# Varying an antibody Fv against ribosomal protein uL22

The target is the bacterial large ribosomal subunit protein uL22: MQAAAKLRFARISAQKGRLVADQIRGLPVEQALNILSFSNKKGADLMKKLLDSAIANAENNEGADIDELKVASVMVDEGPTMKRIRARAKGRAARILKRTSHFTVIVSDK

The starting Fv, numbered sequentially along each chain: VH: QVQLVQSGAEVKKPGASVKVSCKASGYLFDYYPIHWVRQAPGQRPEWMGWIKPKNGETKYSQKFQDRVNLTRDTSASTVFMELINLRFEDTAIYYCIRGKSFNPWGQGTLVTVSS VL: EIVLTQSPLSLPVTLGQPASISCRSSQDLENKNGYTLLNWFQQRPGQSPRRLIYKASKRDSGVPDRFSGSGSGTDFTLRISRVEAEDIGVYYCMQNYEDPATFGQGTRLEIK

In silico complex, binder last:
């Protein structure tokens, strides 16, 4: 069986998100949760919440046992880039790009 | 190593109550429900209920719902089973058990109800 | 409630010989994902139960390969290919298909 969770418009670049995704792809969910819990990266907190949601979906909807679950897939897609204006010294302004991304986590017992 | 360690054996009189503790270690406590099962001498195990440590949600067997209360202390990774208004037929070994597929079991707590 | 019926209830065996224990369920134990939610436990004298088999046929880690589970639907079998002295105890089938979880009556395995 499989269960998924998605997070759209995460305030993190897809590049940074993929670094976190690569750390947990294919691992048993307990091991993945431990890695994410000890990481100081912003993407790890977001991914942990998402993985928690996928696990809950597997338990509630499919009756899965967490002992048998692993991170079958983690996908990180580029989302919209938001433009922000930030004031600089003496009335100058700078354009700052705020990237977003979309995360998908799939857990499976197969 | 995953462990469930239960409190020690108890002797109680009819009408009293008992509270058995179950301390979990070696796994993610919040992610697994804890089931409680009892086994009277020479009998098959009998399911009493479960508790979800994350939110405290419980479900009880119809047989025990008026007499059993399951609680947890998440800071101590511990669950508790309280059974009130004890009867002679409540004499049994009580087990806490991790997860839907019942693995592992605690070592058991003998509760003897004797006058 | 789902009723599980084991046979035999007492099983004397000779060391080194095979043993088979049957469990019949009052209803089909296959869930919507195709998993059959029937388990086998071993309870040695004076000990808590130990899981041997889950999902009808999957052996738990650390369980010797002389133990095997089979069956589907409502009829299930636990086999021990060569009984050893350490196998003495009571064996239970259990369903986790629905609450309340229920157990068979148990099969007491003894050496002749």
């Amino acid at each position: 069986m499989q269960a998924a969770a998605k997070l759209r418009f995460a305030r993190i670049s897809a590049q940074k998100g993929r670094l976190v995704a690569d750390q947990i792809r294919g691992l048993p969910v307990e091991q993945a949760l431990n890695i994410l819990s000890f990481s100081n990266k912003k993407g790890a907190d977001l991914m942990k919440k998402l993985l928690d949601s996928a696990i809950a979906n597997a338990e509630n909807n499919e009756g899965a046992d967490i002992d048998e679950l692993k991170v079958a897939s983690v996908m990180v897609d580029e989302g919209p880039t938001m433009k922000r204006i930030r004031a600089r010294a003496k009335g100058r302004a700078a354009r700052i790009l705020k990237r977003t991304s979309h995360f998908t986590v799939i857990v499976s017992d197969k | 190593q995953v462990q469930l360690v239960q409190s020690g054996a108890e002797v109680k009189k009819p009408g009293a109550s008992v509270k058995v503790s179950c301390k979990a270690s070696g796994y993610l406590f919040d992610y697994y429900p804890i089931h409680w099962v009892r086994q009277a001498p020479g009998q098959r195990p009998e399911w009493m209920g479960w508790i979800k440590p994350k939110n405290g949600e419980t479900k009880y067997s119809q047989k025990f719902q008026d007499r059993v209360n399951l609680t947890r202390d998440t800071s101590a990774s511990t669950v508790f089973m309280e059974l009130i208004n004890l009867r002679f037929e409540d004499t049994a070994i009580y087990y806490c058990i991790r997860g839907k597929s019942f693995n592992p079991w605690g070592q058991g707590t003998l509760v003897t109800v004797s006058s | 409630e789902i009723v599980l019926t084991q046979s035999p209830l007492s099983l004397p065996v000779t060391l080194g010989q095979p043993a088979s224990i049957s469990c019949r369920s009052s209803q089909d134990l296959e869930n919507k994902n195709g998993y059959t939610l029937l388990n086998w436990f071993q309870q040695r004298p004076g000990q808590s139960p130990r899981r041997l088999i889950y999902k009808a046929s999957k052996r738990d880690s650390g369980v010797p390969d002389r133990f095997s589970g089979s069956g589907s639907g409502t009829d299930f079998t636990l086999r021990i290919s060569r009984v050893e002295a350490e196998d003495i105890g009571v064996y239970y089938c259990m369903q986790n298909y629905e609450d309340p979880a229920t157990f068979g009556q148990g099969t007491r395995l003894e050496i002749k």

All structures and binding outcomes here are computational predictions, not assay results.

## Heavy-chain P33I and light-chain L37Y

Neither heavy-chain P33 in CDR-H1 nor light-chain L37 in CDR-L1 touched the target steadily. The variant with P33I and L37Y was a keeper, predicted to bind better, and became the baseline. I33 made no steady contact, but Y37 hydrogen-bonded to the backbone of target G63. The longer aromatic side chain may have helped by reaching that loop, although the pairing left the credit unassigned.

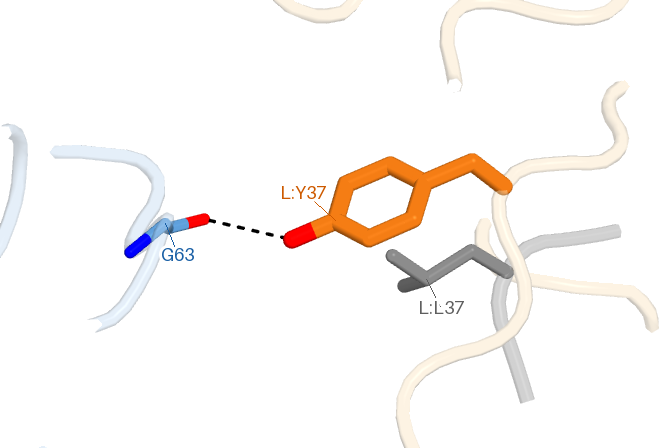
Light-chain L37Y beside target G63, with the old side chain gray, the new one orange and the target blue. Here and below, any dashes link polar atoms that lie close in one sampled model; the text counts only contacts that most of the models share.

## Light-chain N33G

In the baseline, light-chain N33 of CDR-L1 hydrogen-bonded to the backbone and side chain of target E62. The N33G variant seemed, in the prediction, to bind less strongly. Glycine made no steady contact, and light-chain K32 lost its bond to the backbone of target N61. The amide probably helped hold this CDR against the target helix.

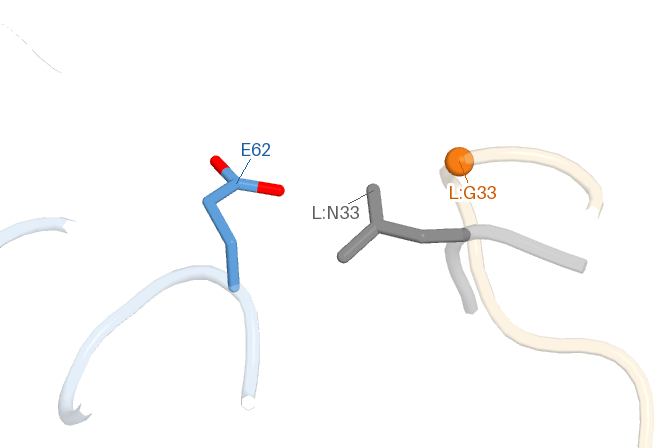
Light-chain N33G beside target E62.

## Light-chain N33G and Y35F

Here N33G was joined by Y35F, also in CDR-L1, where the tyrosine had hydrogen-bonded to the backbone of target M1 and had both bonded to and packed against target D109. The takeaway was that predicted binding deteriorated. G33 only grazed target E62, F35 packed against M1, and light-chain K32 again let go of target N61. Since N33G was unfavorable alone, this said little about Y35F.

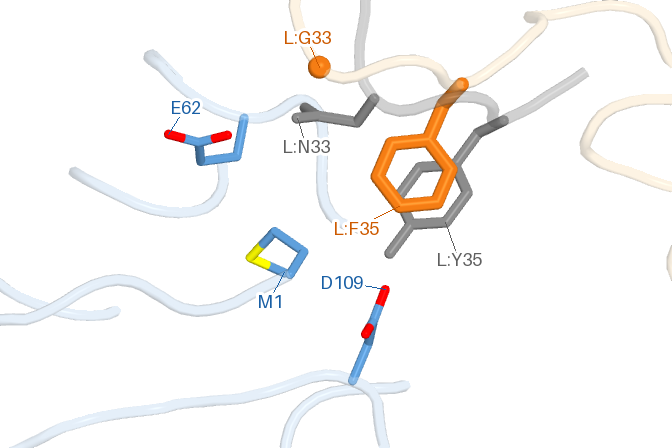
Light-chain Y35F and N33G with target M1, E62 and D109.

## Heavy-chain Y27S and light-chain Y37T

Heavy-chain Y27 in CDR-H1 just brushed target E30, while light-chain Y37 bonded to the backbone of target G63. Carrying Y27S and Y37T, the binder was impaired in modelled binding relative to the baseline. S27 gained a hydrogen bond to target N34, but T37 had no steady contact, and heavy-chain L28 and Y32 lost their bonds to E30. Shrinking either tyrosine could have been responsible.

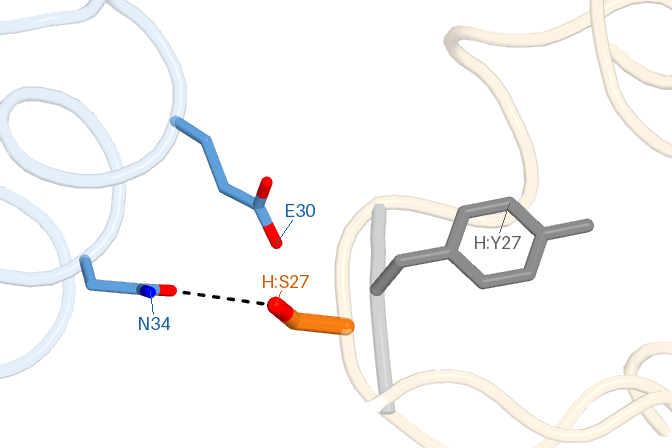
Heavy-chain Y27S with target E30 and N34, the old binder laid onto the new pose.

## Light-chain Y54L

Light-chain Y54, a framework residue, packed against target E68 and hydrogen-bonded to it. With Y54L, predicted engagement of the target persisted essentially unchanged, and the baseline stayed. Leucine kept the packing without the bond, suggesting that the hydroxyl added little here.

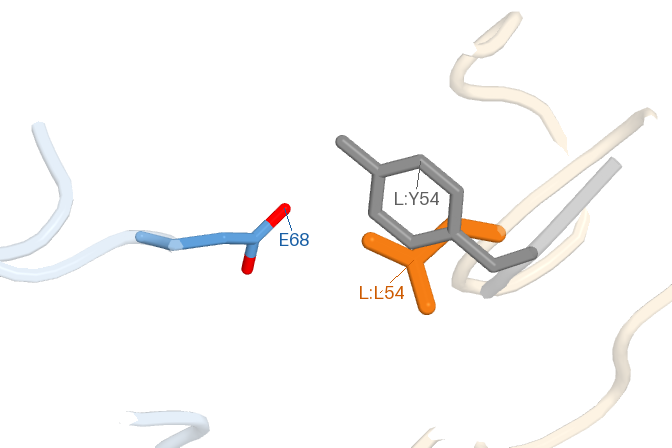
Light-chain Y54L beside target E68.

## Light-chain Y35F

On its own, Y35F removed just the hydroxyl that bonded to target D109 and the backbone of target M1. The computed verdict was unfavorable. F35 packed on M1 but left D109, and light-chain K32 and N33 lost their bonds to the backbone of target N61 and E62. The hydroxyl seemed to steady the whole CDR-L1 loop, which the ring alone could not do.

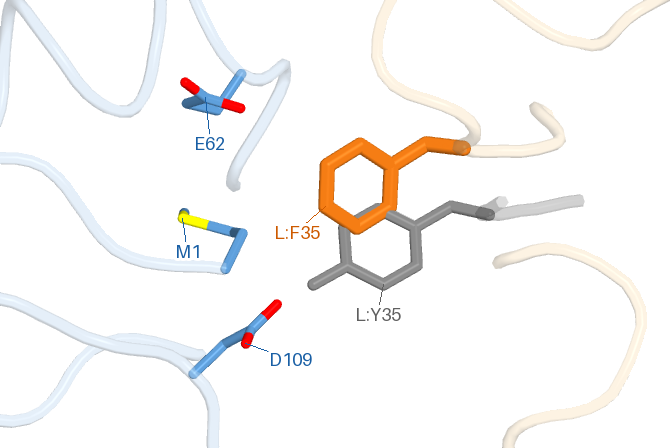
Light-chain Y35F with target M1, E62 and D109.

## Light-chain K32S and D99S

Light-chain K32 in CDR-L1 bonded to the backbone of target N61, whereas D99 in CDR-L3 had no steady contact. The variant with K32S and D99S was one to drop, with weaker predicted binding. Neither serine held the target, though the backbone of heavy-chain S101 gained a bond to target D65. Losing lysine's reach and charge near an acidic surface was a plausible cause, but D99S could not be excluded.

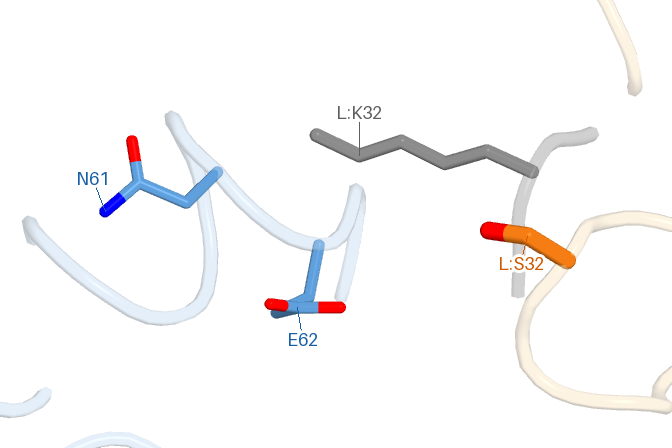
Light-chain K32S with target N61 and E62.

## Heavy-chain Y32G

Heavy-chain Y32 in CDR-H1 packed against target E30, I66 and D67 and hydrogen-bonded to the acidic pair. It appeared from the model that Y32G bound less strongly than the baseline. Glycine scarcely reached I66, heavy-chain L28 stopped packing on E30, and light-chain K32 and N33 lost their bonds to the target backbone. Emptying this site probably loosened the fit across both chains.

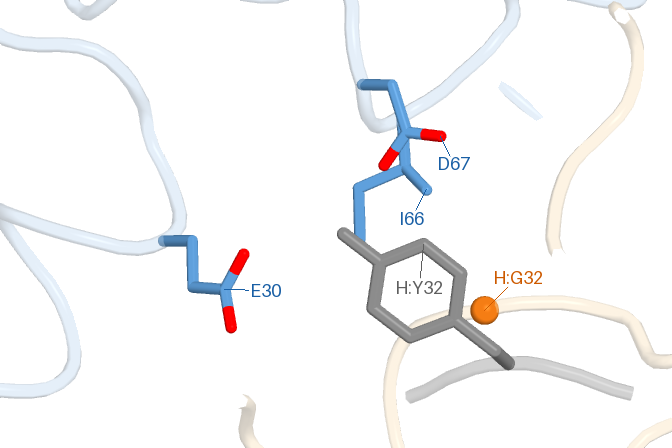
Heavy-chain Y32G with target E30, I66 and D67.

## Heavy-chain Y31I and light-chain K32Y

Heavy-chain Y31 in CDR-H1 lay against target L33, D52 and I66 and hydrogen-bonded to D52; light-chain K32 bonded to the backbone of target N61. For Y31I with K32Y, the upshot was that predicted binding deteriorated sharply. The complex could not be modelled with confidence, so there were no new contacts to read. Disturbing both chains' footholds together may have been too much.

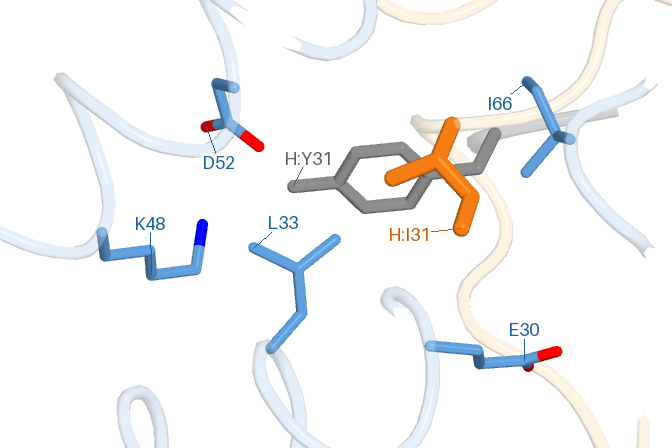
Heavy-chain Y31I with target E30, L33, K48, D52 and I66.

## Light-chain N96Y

Light-chain N96 in CDR-L3 had no steady contact with the target. With N96Y, the binder was improved in predicted binding, and this variant became the baseline. Tyrosine made no steady contact either, so the contacts did not explain the gain. It may have supported neighboring loops, but that is conjecture.

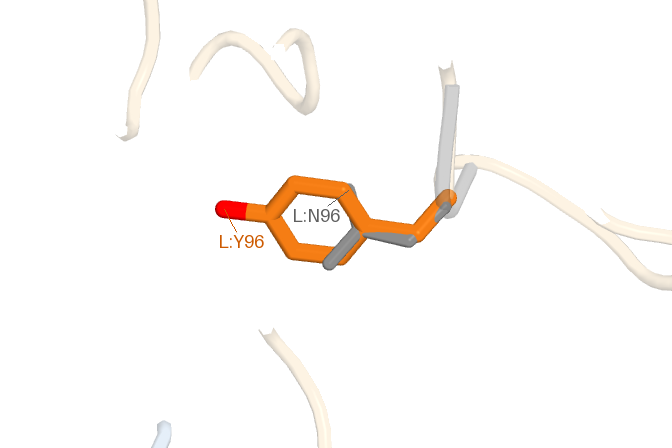
Light-chain N96Y, with no target residue close enough to draw.

## Heavy-chain K100T and light-chain Y37F

Heavy-chain K100 in CDR-H3 and light-chain Y37 each hydrogen-bonded to the backbone of target G63. Modelled engagement remained about the same with K100T and Y37F, and neither was carried forward. T100 grazed target D65, F37 packed on G63, and light-chain Y54 gained a bond to target E68. The bonds to G63 thus looked dispensable, perhaps because ring packing and the new bond compensated.

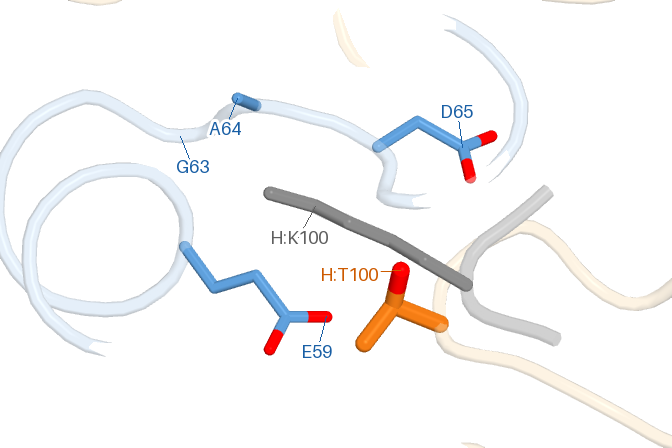
Heavy-chain K100T with target E59, G63, A64 and D65.

## Light-chain N33D

N33D replaced the amide bonded to target E62 with a similarly sized carboxylate. The predicted effect on binding was unfavorable. D33 packed on target M1 and put its negative charge close to E62. Light-chain K32 and Y35 lost their bonds to the target backbone, and heavy-chain K54 lost a salt bridge to target D52. As with glycine, the hydrogen-bond donor was gone, and repulsion probably added to the trouble.

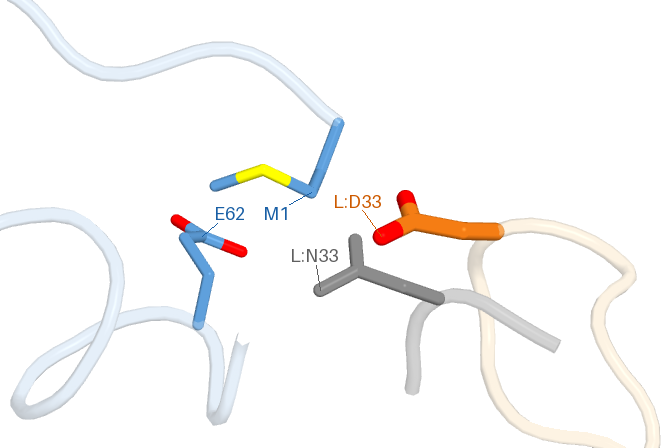
Light-chain N33D with target M1 and E62.

## Heavy-chain Y31Q and light-chain N33I

Heavy-chain Y31 covered target L33, D52 and I66, and light-chain N33 bonded to target E62. The variant with Y31Q and N33I was dropped, being predicted to bind far worse. No reliable pose emerged. Glutamine lacks the ring and isoleucine cannot form side-chain hydrogen bonds, so either might have contributed.

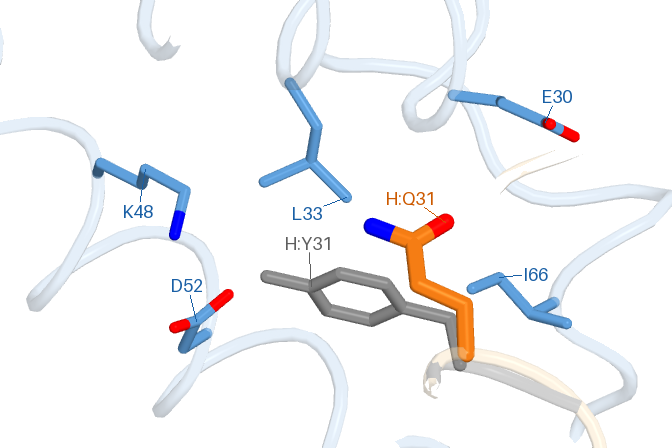
Heavy-chain Y31Q laid onto the earlier design's pose, with target E30, L33, K48, D52 and I66.

## Heavy-chain R98I and light-chain Y37F

Heavy-chain R98 in CDR-H3 formed a salt bridge with target D67, while light-chain Y37 bonded to the backbone of target G63. By prediction, the variant with R98I and Y37F seemed to bind far less strongly than the baseline. Its placement on the target was uncertain. Because Y37F had been tolerated alongside heavy-chain K100T, suspicion fell on the lost salt bridge, although R98I was never tested alone.

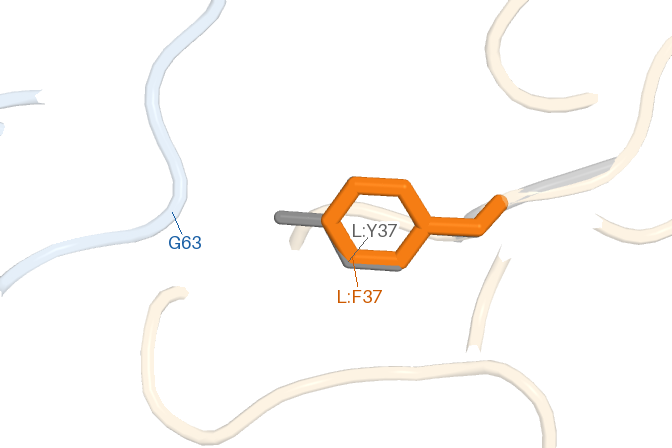
Light-chain Y37F laid onto the earlier design's pose, beside target G63.

## Heavy-chain K54D

Heavy-chain K54 in CDR-H2 made a salt bridge with target D52. The takeaway for K54D was that computed binding held about steady, leaving the baseline in place. Aspartate made no steady contact. The bridge evidently contributed little, and the shorter side chain may have stayed too far from D52 to repel it.

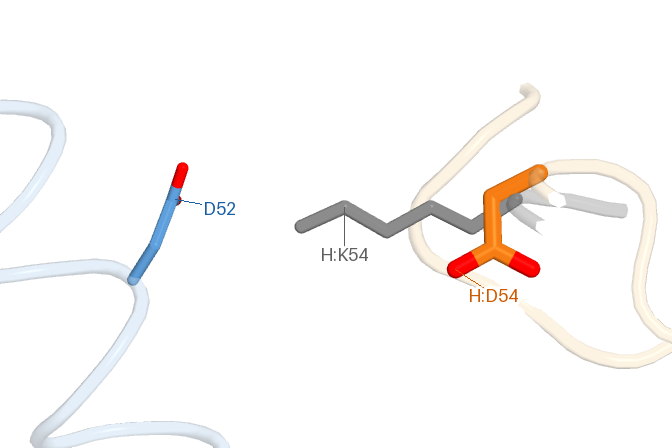
Heavy-chain K54D beside target D52.

## Heavy-chain Y31F

Heavy-chain Y31 packed on target L33, D52 and I66, with its hydroxyl bonded to D52. Carrying Y31F, the binder was weaker than the baseline in predicted binding. Phenylalanine preserved the packing but lost the hydrogen bond. That pointed to the hydroxyl itself, plausibly because a carboxylate covered by a ring needs a polar partner.

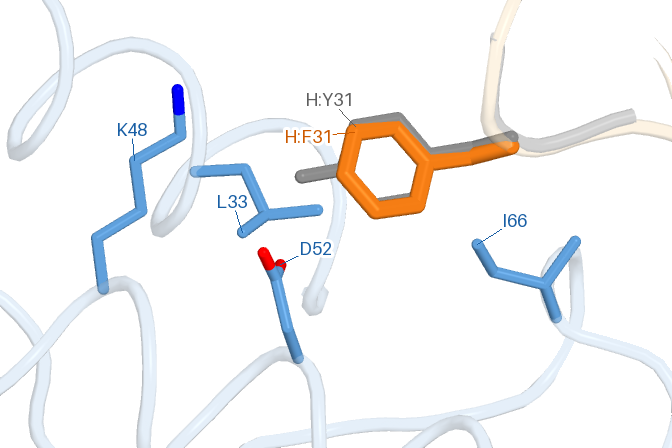
Heavy-chain Y31F with target L33, K48, D52 and I66.

## Heavy-chain Y32H

Heavy-chain Y32 rested against target E30, I66 and D67, hydrogen-bonding to E30 and D67. Predicted engagement intensified with Y32H, which became the baseline. Histidine kept the bond to E30 and the packing on I66 but gave up D67, while heavy-chain K100 gained packing on target A64. Taken with the glycine result, this suggested that the site wanted a polar ring and accommodated the smaller one better.

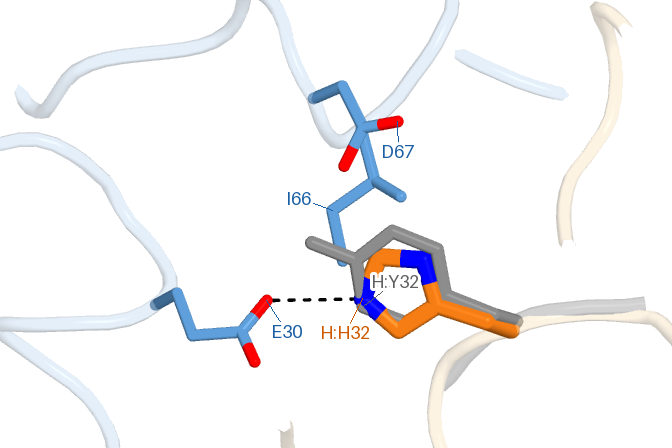
Heavy-chain Y32H with target E30, I66 and D67.

## Light-chain K58Y

Light-chain K58 in CDR-L2 made only glancing contact with target E68. The modelled verdict on K58Y was neutral, and it was not retained. Tyrosine had no steady contact, consistent with a position at the margin of the interface.

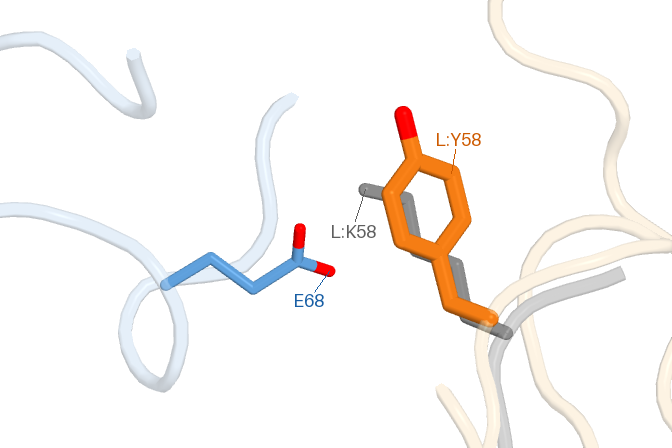
Light-chain K58Y beside target E68.

## The resulting design

The best design carried heavy-chain Y32H and P33I with light-chain L37Y and N96Y. It was predicted to bind far better than the start, with a confidently modelled interface.

Its sequence: VH: QVQLVQSGAEVKKPGASVKVSCKASGYLFDYHIIHWVRQAPGQRPEWMGWIKPKNGETKYSQKFQDRVNLTRDTSASTVFMELINLRFEDTAIYYCIRGKSFNPWGQGTLVTVSS VL: EIVLTQSPLSLPVTLGQPASISCRSSQDLENKNGYTYLNWFQQRPGQSPRRLIYKASKRDSGVPDRFSGSGSGTDFTLRISRVEAEDIGVYYCMQYYEDPATFGQGTRLEIK

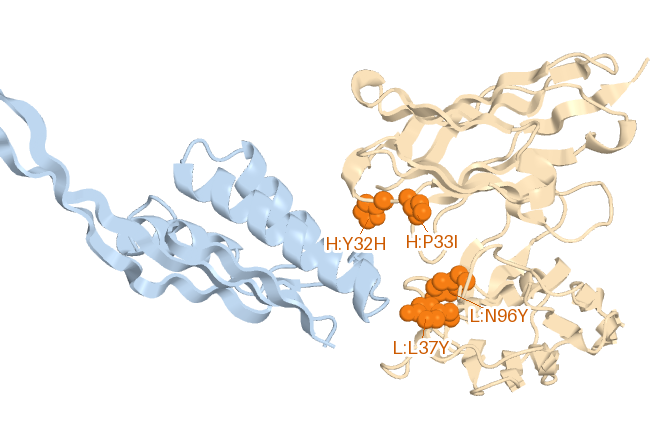
The final complex, with the target pale blue, the binder pale orange and side chains that differ from the start as orange spheres.

## What the predictions favor against uL22

The site was largely acidic, and the predictions favored hydrogen-bond donors with packing beside them. On the heavy chain, that meant tyrosine at 31, covering target L33 and I66 while bonding to D52 and, finally, K48. It also meant histidine at 32, between target E30 and I66, and probably arginine at 98, opposite target D67. Heavy-chain L28 and S101 contacted target E30 and D65, respectively, but were never varied.

On the light chain, the models favored asparagine at 33 for target E62 and tyrosine at 35 for target M1 and D109. Less certainly, they favored lysine at 32 near target N61 and an aromatic ring at 37 over target G63. Tyrosine at 96 helped without steady contact, and light-chain K55 bridged to target E68 but went untested.

The predictions argued against removing the hydroxyl from heavy-chain Y31 or light-chain Y35, putting glycine at heavy-chain 32 or light-chain 33, or placing an acid beside target E62. Not every polar contact mattered, however: heavy-chain K54 and light-chain Y54 each gave one up with little change in predicted binding.